Minibinder mutations against a GIY-YIG domain-containing protein

The target is a GIY-YIG domain-containing protein from an Actinomycetes bacterium.

Target sequence: MHTRTKKSAPPVRWRVAVVELHGDLPRRHPDLANVKVSLTVKDPARIADHRDDLAPKRVFVDRKDAAKVRDSLIRRLRDRGYTVNGNLEVYSLYVIELESSAAPDHRGYLYVGQTAIDPALRVEQHRTGHWLRGKPAHSRTAHRLFVRRRPDMEPTRVYFSREEGMRAESRLRRRLEARGYRVEGGTERLNEI

Starting binder sequence: MFKVKIYAIKNKGEGYYVIYGKFEETGDTFLEFFEDEKEFEKMFEDILELFKNYEIEIEYIDL

Computed backbone of the complex, before any changes:
Amino acid sequence: MHTRTKKSAPPVRWRVAVVELHGDLPRRHPDLANVKVSLTVKDPARIADHRDDLAPKRVFVDRKDAAKVRDSLIRRLRDRGYTVNGNLEVYSLYVIELESSAAPDHRGYLYVGQTAIDPALRVEQHRTGHWLRGKPAHSRTAHRLFVRRRPDMEPTRVYFSREEGMRAESRLRRRLEARGYRVEGGTERLNEI
Amino acid sequence: MFKVKIYAIKNKGEGYYVIYGKFEETGDTFLEFFEDEKEFEKMFEDILELFKNYEIEIEYIDL
Repeated sequence: MHTRTKKSAPPVRWRVAVVELHGDLPRRHPDLANVKVSLTVKDPARIADHRDDLAPKRVFVDRKDAAKVRDSLIRRLRDRGYTVNGNLEVYSLYVIELESSAAPDHRGYLYVGQTAIDPALRVEQHRTGHWLRGKPAHSRTAHRLFVRRRPDMEPTRVYFSREEGMRAESRLRRRLEARGYRVEGGTERLNEI
Repeated sequence: MFKVKIYAIKNKGEGYYVIYGKFEETGDTFLEFFEDEKEFEKMFEDILELFKNYEIEIEYIDL
């Protein structure tokens, strides 16, 4: 393991993201969506339902500057009639390709899941058969039959409740099954990092 | 042996923490954000255990 301390070279940049929320949320104005305004270090272009028309394009080195812009933006959007929500957990979907020989009557074999952490970390937990604090943090099937992650099959949309994530996961599973795949996952509660 | 580079970023004055990592062989990245130092430390330890069979390069950044 190679380690060092470096105070002057942060690898991340702050942005202010605006994400449109879907579902049965109350609206202040019937014609205007519920939105979430959040600081992020992730590329907004990869966030599903990002409102590029509402979000500033500025990139910030200093989080405090980004926070000032976020707070000003929240106020302005609320003044226009938007319902602006606070912090919400963000869930992503991921797809893992499994050894197709285990599903010979299908187009292929997939595992679909949702996660509140970065999907690359979650997929790695499955790949390695990871155990977290004495409990399995992986699907046995996804571990034993792991081939690779399929980001090409993953929707870029993110979800702001576990319930929404579960519904989206189920929709993705059914869509992939309709394309001829055998699909695992969707209802297991497993440890995550 | 596979390699991963991890940035462990702390800004105690502003109350935020970031773990950013990159898999060397694929170029894939991951990023986790925290406002609680205990949650950051817990995830960082868990990430190091997850990558225990990797060559890990760590860069600590104190803002």

Every structure and binding outcome here is computed rather than measured.

1. Problem: How does the binder mutation Tyr54→His compare in predicted affinity with the starting design, our first reference? Solution: It falls far short. The loop tyrosine hydrogen-bonds to target Glu124 and Arg127, whereas the histidine design has no reliable binding pose. The shorter side chain probably cannot reach both partners.

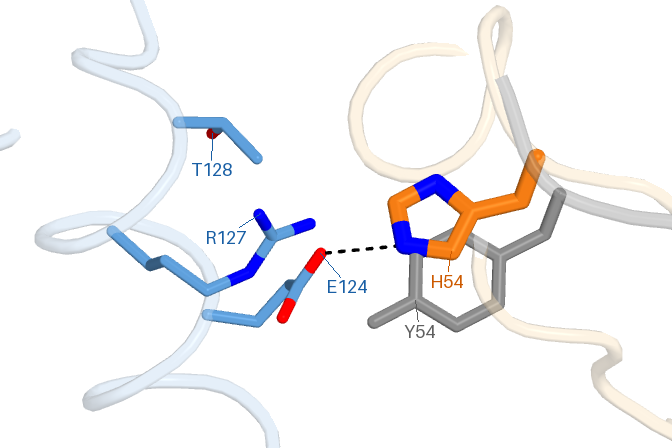
Tyr54→His near target Glu124, Arg127 and Thr128, with the old side chain gray, the new one orange and target residues blue. These views use one predicted model apiece and draw its polar contacts as dashes; the text follows the consensus of the predictions, so the two can differ.

2. Problem: Is Tyr16→Lys/Phe33→Leu/Ile47→Val/Asp62→Glu predicted to bind more tightly or more loosely than the reference? Solution: Far more loosely. In the reference, strand residues Tyr16 and Phe33 rest against target Trp14, helix residue Ile47 meets target Leu121, and binder Asp62 only grazes target Lys7. The mutant cannot be placed with confidence. Lysine may be repelled by target Arg63, which Tyr16 also touches, but no single mutation can be blamed.

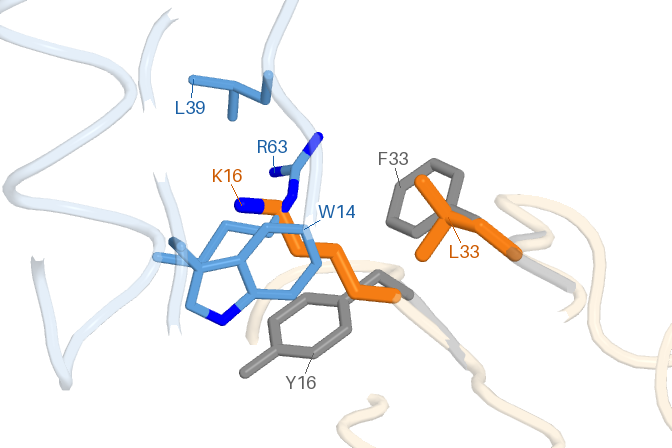
Phe33→Leu and Tyr16→Lys overlaid on the reference pose, with target Trp14, Leu39 and Arg63.

3. Problem: What does Phe30→Arg do to computed affinity? Solution: It reduces it sharply. Phe30, on the binder's third strand, lies against target Asp118 and Leu121, and with arginine no convincing complex forms. A flexible, charged side chain is presumably a poor cover for the leucine, even with an aspartate nearby.

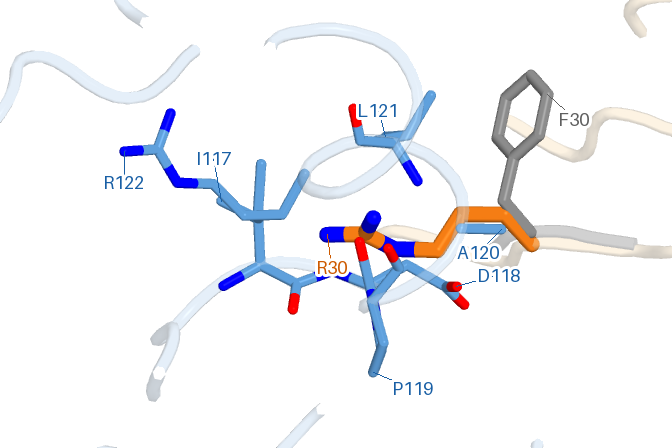
Phe30→Arg overlaid on the reference pose, with target Ile117 through Arg122.

4. Problem: Can Glu14→Lys/Lys42→Tyr/Leu50→Glu/Glu59→Ser be regarded as beneficial for modelled binding? Solution: No, it is highly detrimental. In the reference, Glu14 forms a salt bridge with target Lys64, Lys42 touches target Arg133, Glu59 touches target Lys6, and Leu50 nestles among target Glu124, Gln125 and His130. The mutant has no dependable pose. Lys14 and Glu50 would each face a like charge, a plausible but unisolated cause.

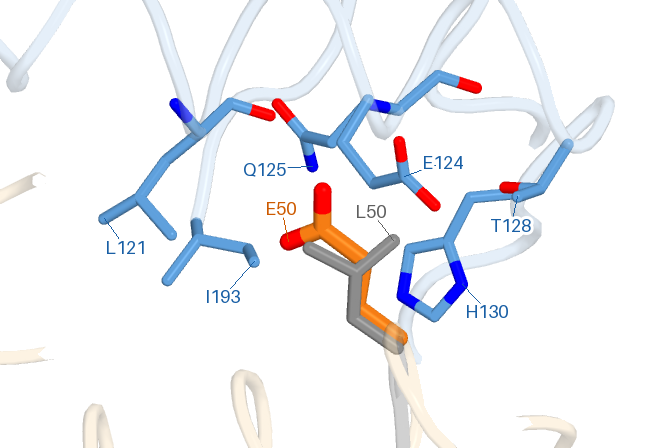
Leu50→Glu overlaid on the reference pose, with target Glu124, Gln125 and His130.

5. Problem: What is the expected affinity change for Leu50→Ile? Solution: A decrease. This helix position still touches target Glu124, Gln125 and His130, although binder Lys42 loses contact with target Arg133. The retained contacts do not explain the drop; perhaps isoleucine, which branches nearer the backbone, suits the helix or the site less well.

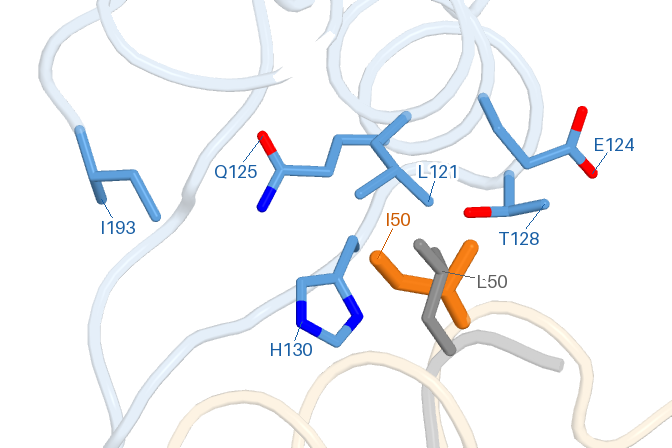
Leu50→Ile among target Glu124, Gln125, His130 and Ile193.

6. Problem: How does Lys5→Glu/Ile9→Pro/Tyr16→Trp/Leu50→Met compare with the reference in predicted affinity? Solution: It falls far below it. On the reference's first strand, Lys5 sits near the like charge of target Arg4 and Ile9 touches target Val12. The mutant's placement is uncertain. Proline may disrupt that strand, and the replacements for Tyr16 and Leu50 may disturb packing, but their effects cannot be separated.

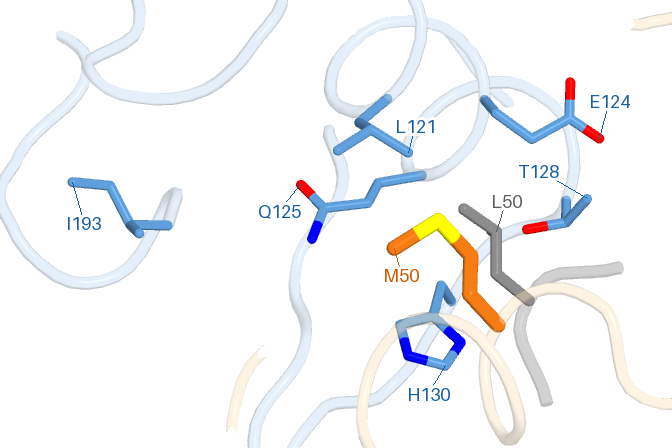
Leu50→Met beside target Leu121, Glu124, Gln125 and His130.

7. Problem: Is Leu50→Tyr modelled as a tighter or a looser binder than the reference? Solution: Much looser. Leucine's fit against target Glu124, Gln125 and His130 gives way to no trustworthy pose. Together with the isoleucine result, this suggests a site sensitive to both size and shape.

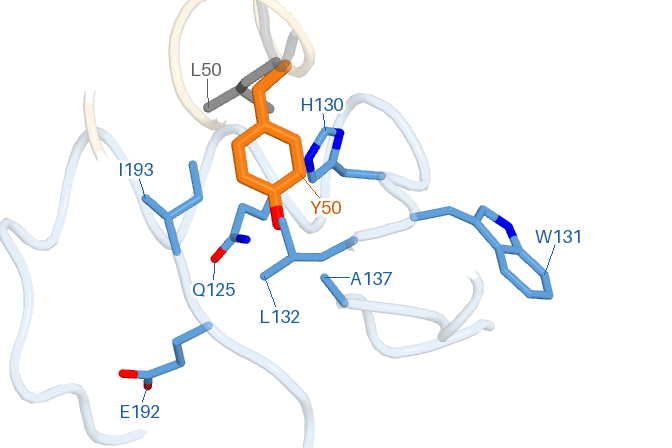
Leu50→Tyr overlaid on the reference pose, with target Gln125, His130, Trp131 and Leu132.

8. Problem: What does Glu14→Gln/Lys42→Glu do to predicted affinity? Solution: It leaves it about the same, and the reference stays. Loop residue 14 trades its salt bridge with target Lys64 for hydrogen bonds to target Asp62 and Arg63, and binder Gly13 and Phe33 gain contacts. On the helix, however, residue 42 parts from target Arg133, and Met43 from target Ile193. The gains and losses may cancel.

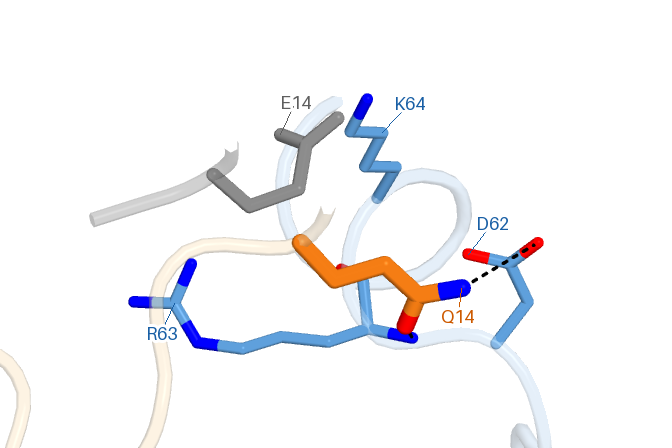
Glu14→Gln beside target Asp62, Arg63 and Lys64.

9. Problem: Can Glu14→Gln alone be regarded as beneficial for computed binding? Solution: Yes, and it becomes the reference. Gln14 gives up the salt bridge but still touches target Lys64, hydrogen-bonds to target Asp62, and bonds through its backbone to target Arg63. A neutral amide probably suits the neighboring aspartate better than an acid does. By comparison, Lys42→Glu appears to offset this gain in design 8, despite removing a like-charge pairing.

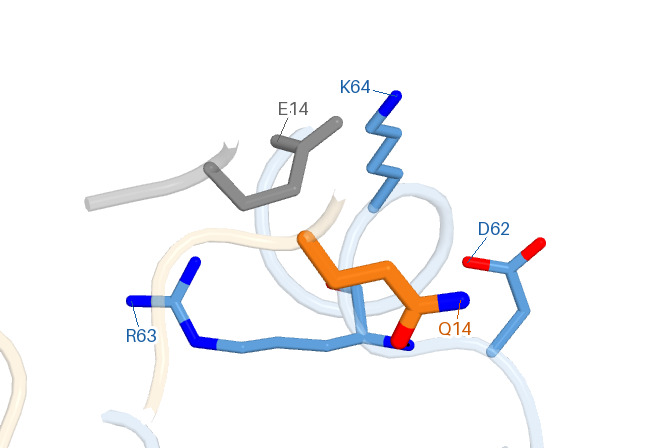
Glu14→Gln with target Asp62, Arg63 and Lys64.

10. Problem: What is the expected affinity change for Glu57→Asp? Solution: None to speak of, so it is not kept. Neither the reference's glutamate nor the new aspartate, on the fourth strand, holds a lasting contact with the target, which likely explains the indifference.

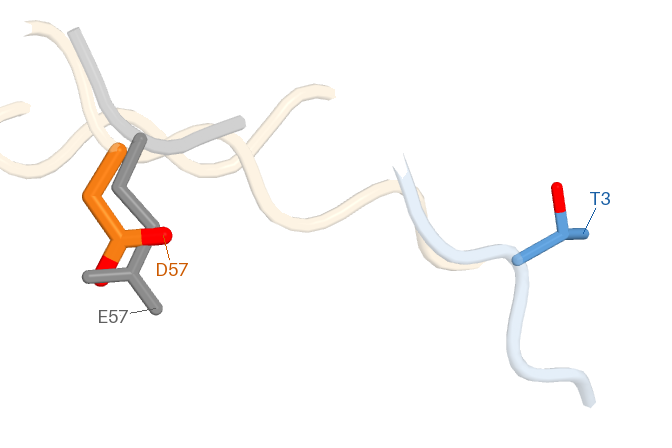
Glu57→Asp near target Thr3.

11. Problem: How does Asp28→Glu/Glu49→Asp/Glu57→Asp/Ile58→Val compare with the reference in modelled affinity? Solution: It outperforms the reference, and all four mutations carry forward. On the third strand, the longer Glu28 reaches target Ala120 and forms a salt bridge with target Arg149, where aspartate has no stable partner. On the helix, Asp49 hydrogen-bonds to target His130 instead of simply leaning on it. Binder Phe33 also gains target Val12, while Asp57 and Val58 make no persistent contact. The new polar interactions are plausible contributors, though neither is tested alone.

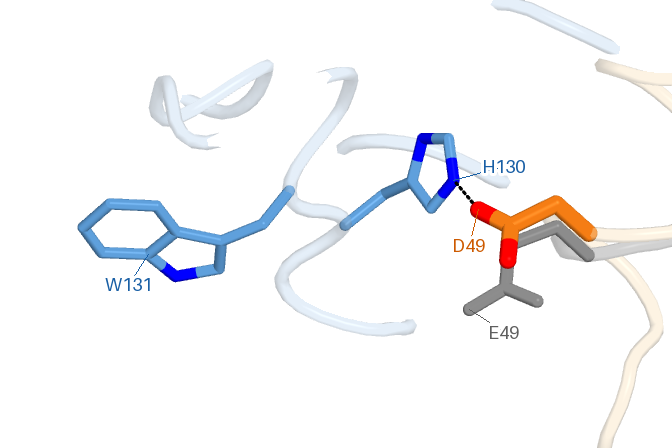
Glu49→Asp beside target His130 and Trp131.

12. Problem: Is Glu32→Gln/Phe33→Val predicted to be a tighter or a looser binder? Solution: Tighter, making it the new reference. On the third strand, Gln32 keeps the hydrogen bond to the backbone of target Asp118 and the contact with target Ile117, while its other packing shifts from target Leu121 to Asp118. Val33 retains target Trp14 and Val41 but loses Val12. Removing a negative charge near the aspartate may help, as may valine's preference for strands; the credit belongs to the pair.

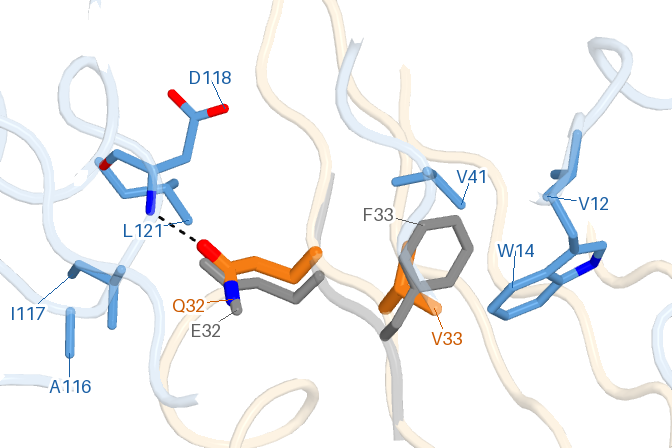
Glu32→Gln/Phe33→Val with target Trp14, Val41, Ile117 and Asp118.

13. Problem: What does Lys5→Glu do to computed affinity? Solution: It leaves it essentially alone and is not adopted. Although Lys5 lies near target Arg4 in the starting design, neither residue now engages the target consistently, so charge reversal apparently has little to offer.

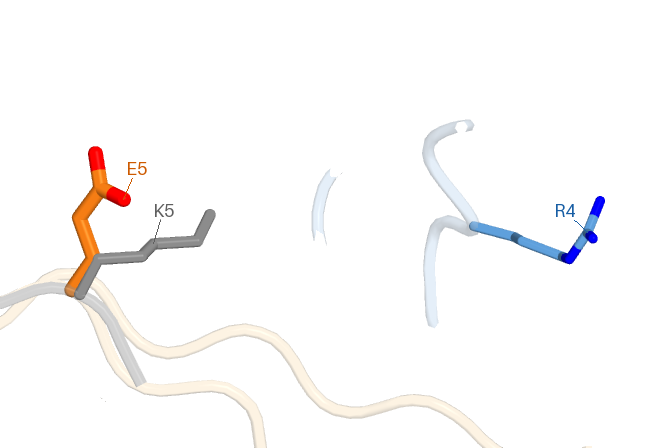
Lys5→Glu near target Arg4.

14. Problem: Can Lys5→Phe/Ile47→Ala/Leu50→Glu/Asp57→Asn be regarded as beneficial for predicted binding? Solution: No, it is severely detrimental. No credible pose emerges. In the reference, positions 5 and 57 have no regular partners, but Ile47 covers target Leu121 and joins Leu50 against target Ile193. Stripping these hydrophobic side chains from the helix and placing an acid near target Glu124 is the likely, though unproven, cause.

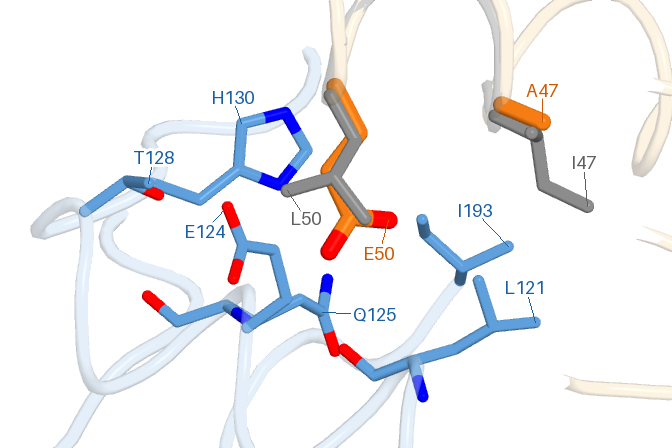
Leu50→Glu and Ile47→Ala overlaid on the reference pose, with target Leu121, Glu124 and Ile193.

15. Problem: What is the expected affinity change for Gln14→Glu/Glu28→Asp? Solution: A decrease, so the reference stands. Glu14 keeps the hydrogen bonds to target Arg63 but brings a negative charge close to target Asp62. Asp28 loses target Ala120 and the salt bridge with target Arg149, while binder Lys42 picks up target Arg133. Either reversion could account for the decline, in keeping with designs 9 and 11.

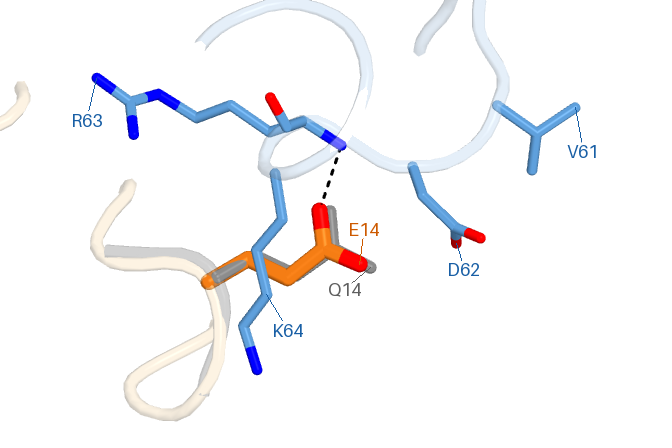
Gln14→Glu beside target Val61, Asp62, Arg63 and Lys64.

The best overall is design 12, which carries Glu14→Gln/Asp28→Glu/Glu32→Gln/Phe33→Val/Glu49→Asp/Glu57→Asp/Ile58→Val. Its interface is confidently modelled, and it is predicted to bind far better than the start.

Final binder sequence: MFKVKIYAIKNKGQGYYVIYGKFEETGETFLQVFEDEKEFEKMFEDILDLFKNYEIDVEYIDL

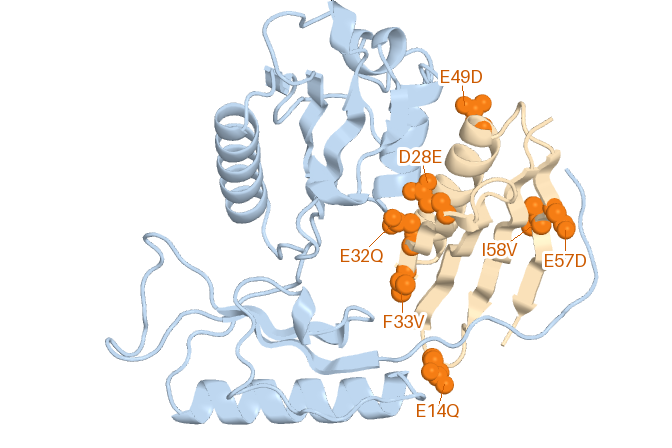
The whole final complex, with the target pale blue, the binder pale orange and side chains that differ from the start as orange spheres.

The predictions favor a binder with a hydrophobic center: Phe30 and Ile47 against target Leu121, Leu50 among target Glu124, Gln125 and His130, and Tyr16 and Val33 against target Trp14. Around it they favor Tyr54, hydrogen-bonded to target Glu124 and Arg127, and a neutral Gln14 beside target Asp62. Support is less direct, coming from combined mutations, for Gln32 by target Asp118, Glu28 reaching target Arg149 and Asp49 bonding to target His130. Binder Glu35 and Asp46 form salt bridges with target Arg63 and Arg133 but are untested, while positions 5 and 57 tolerate the single mutations tried.

The predictions argue against histidine at binder position 54, arginine at 30, isoleucine or tyrosine at 50 and glutamate at 14, and less certainly against glutamate at 42 or 50.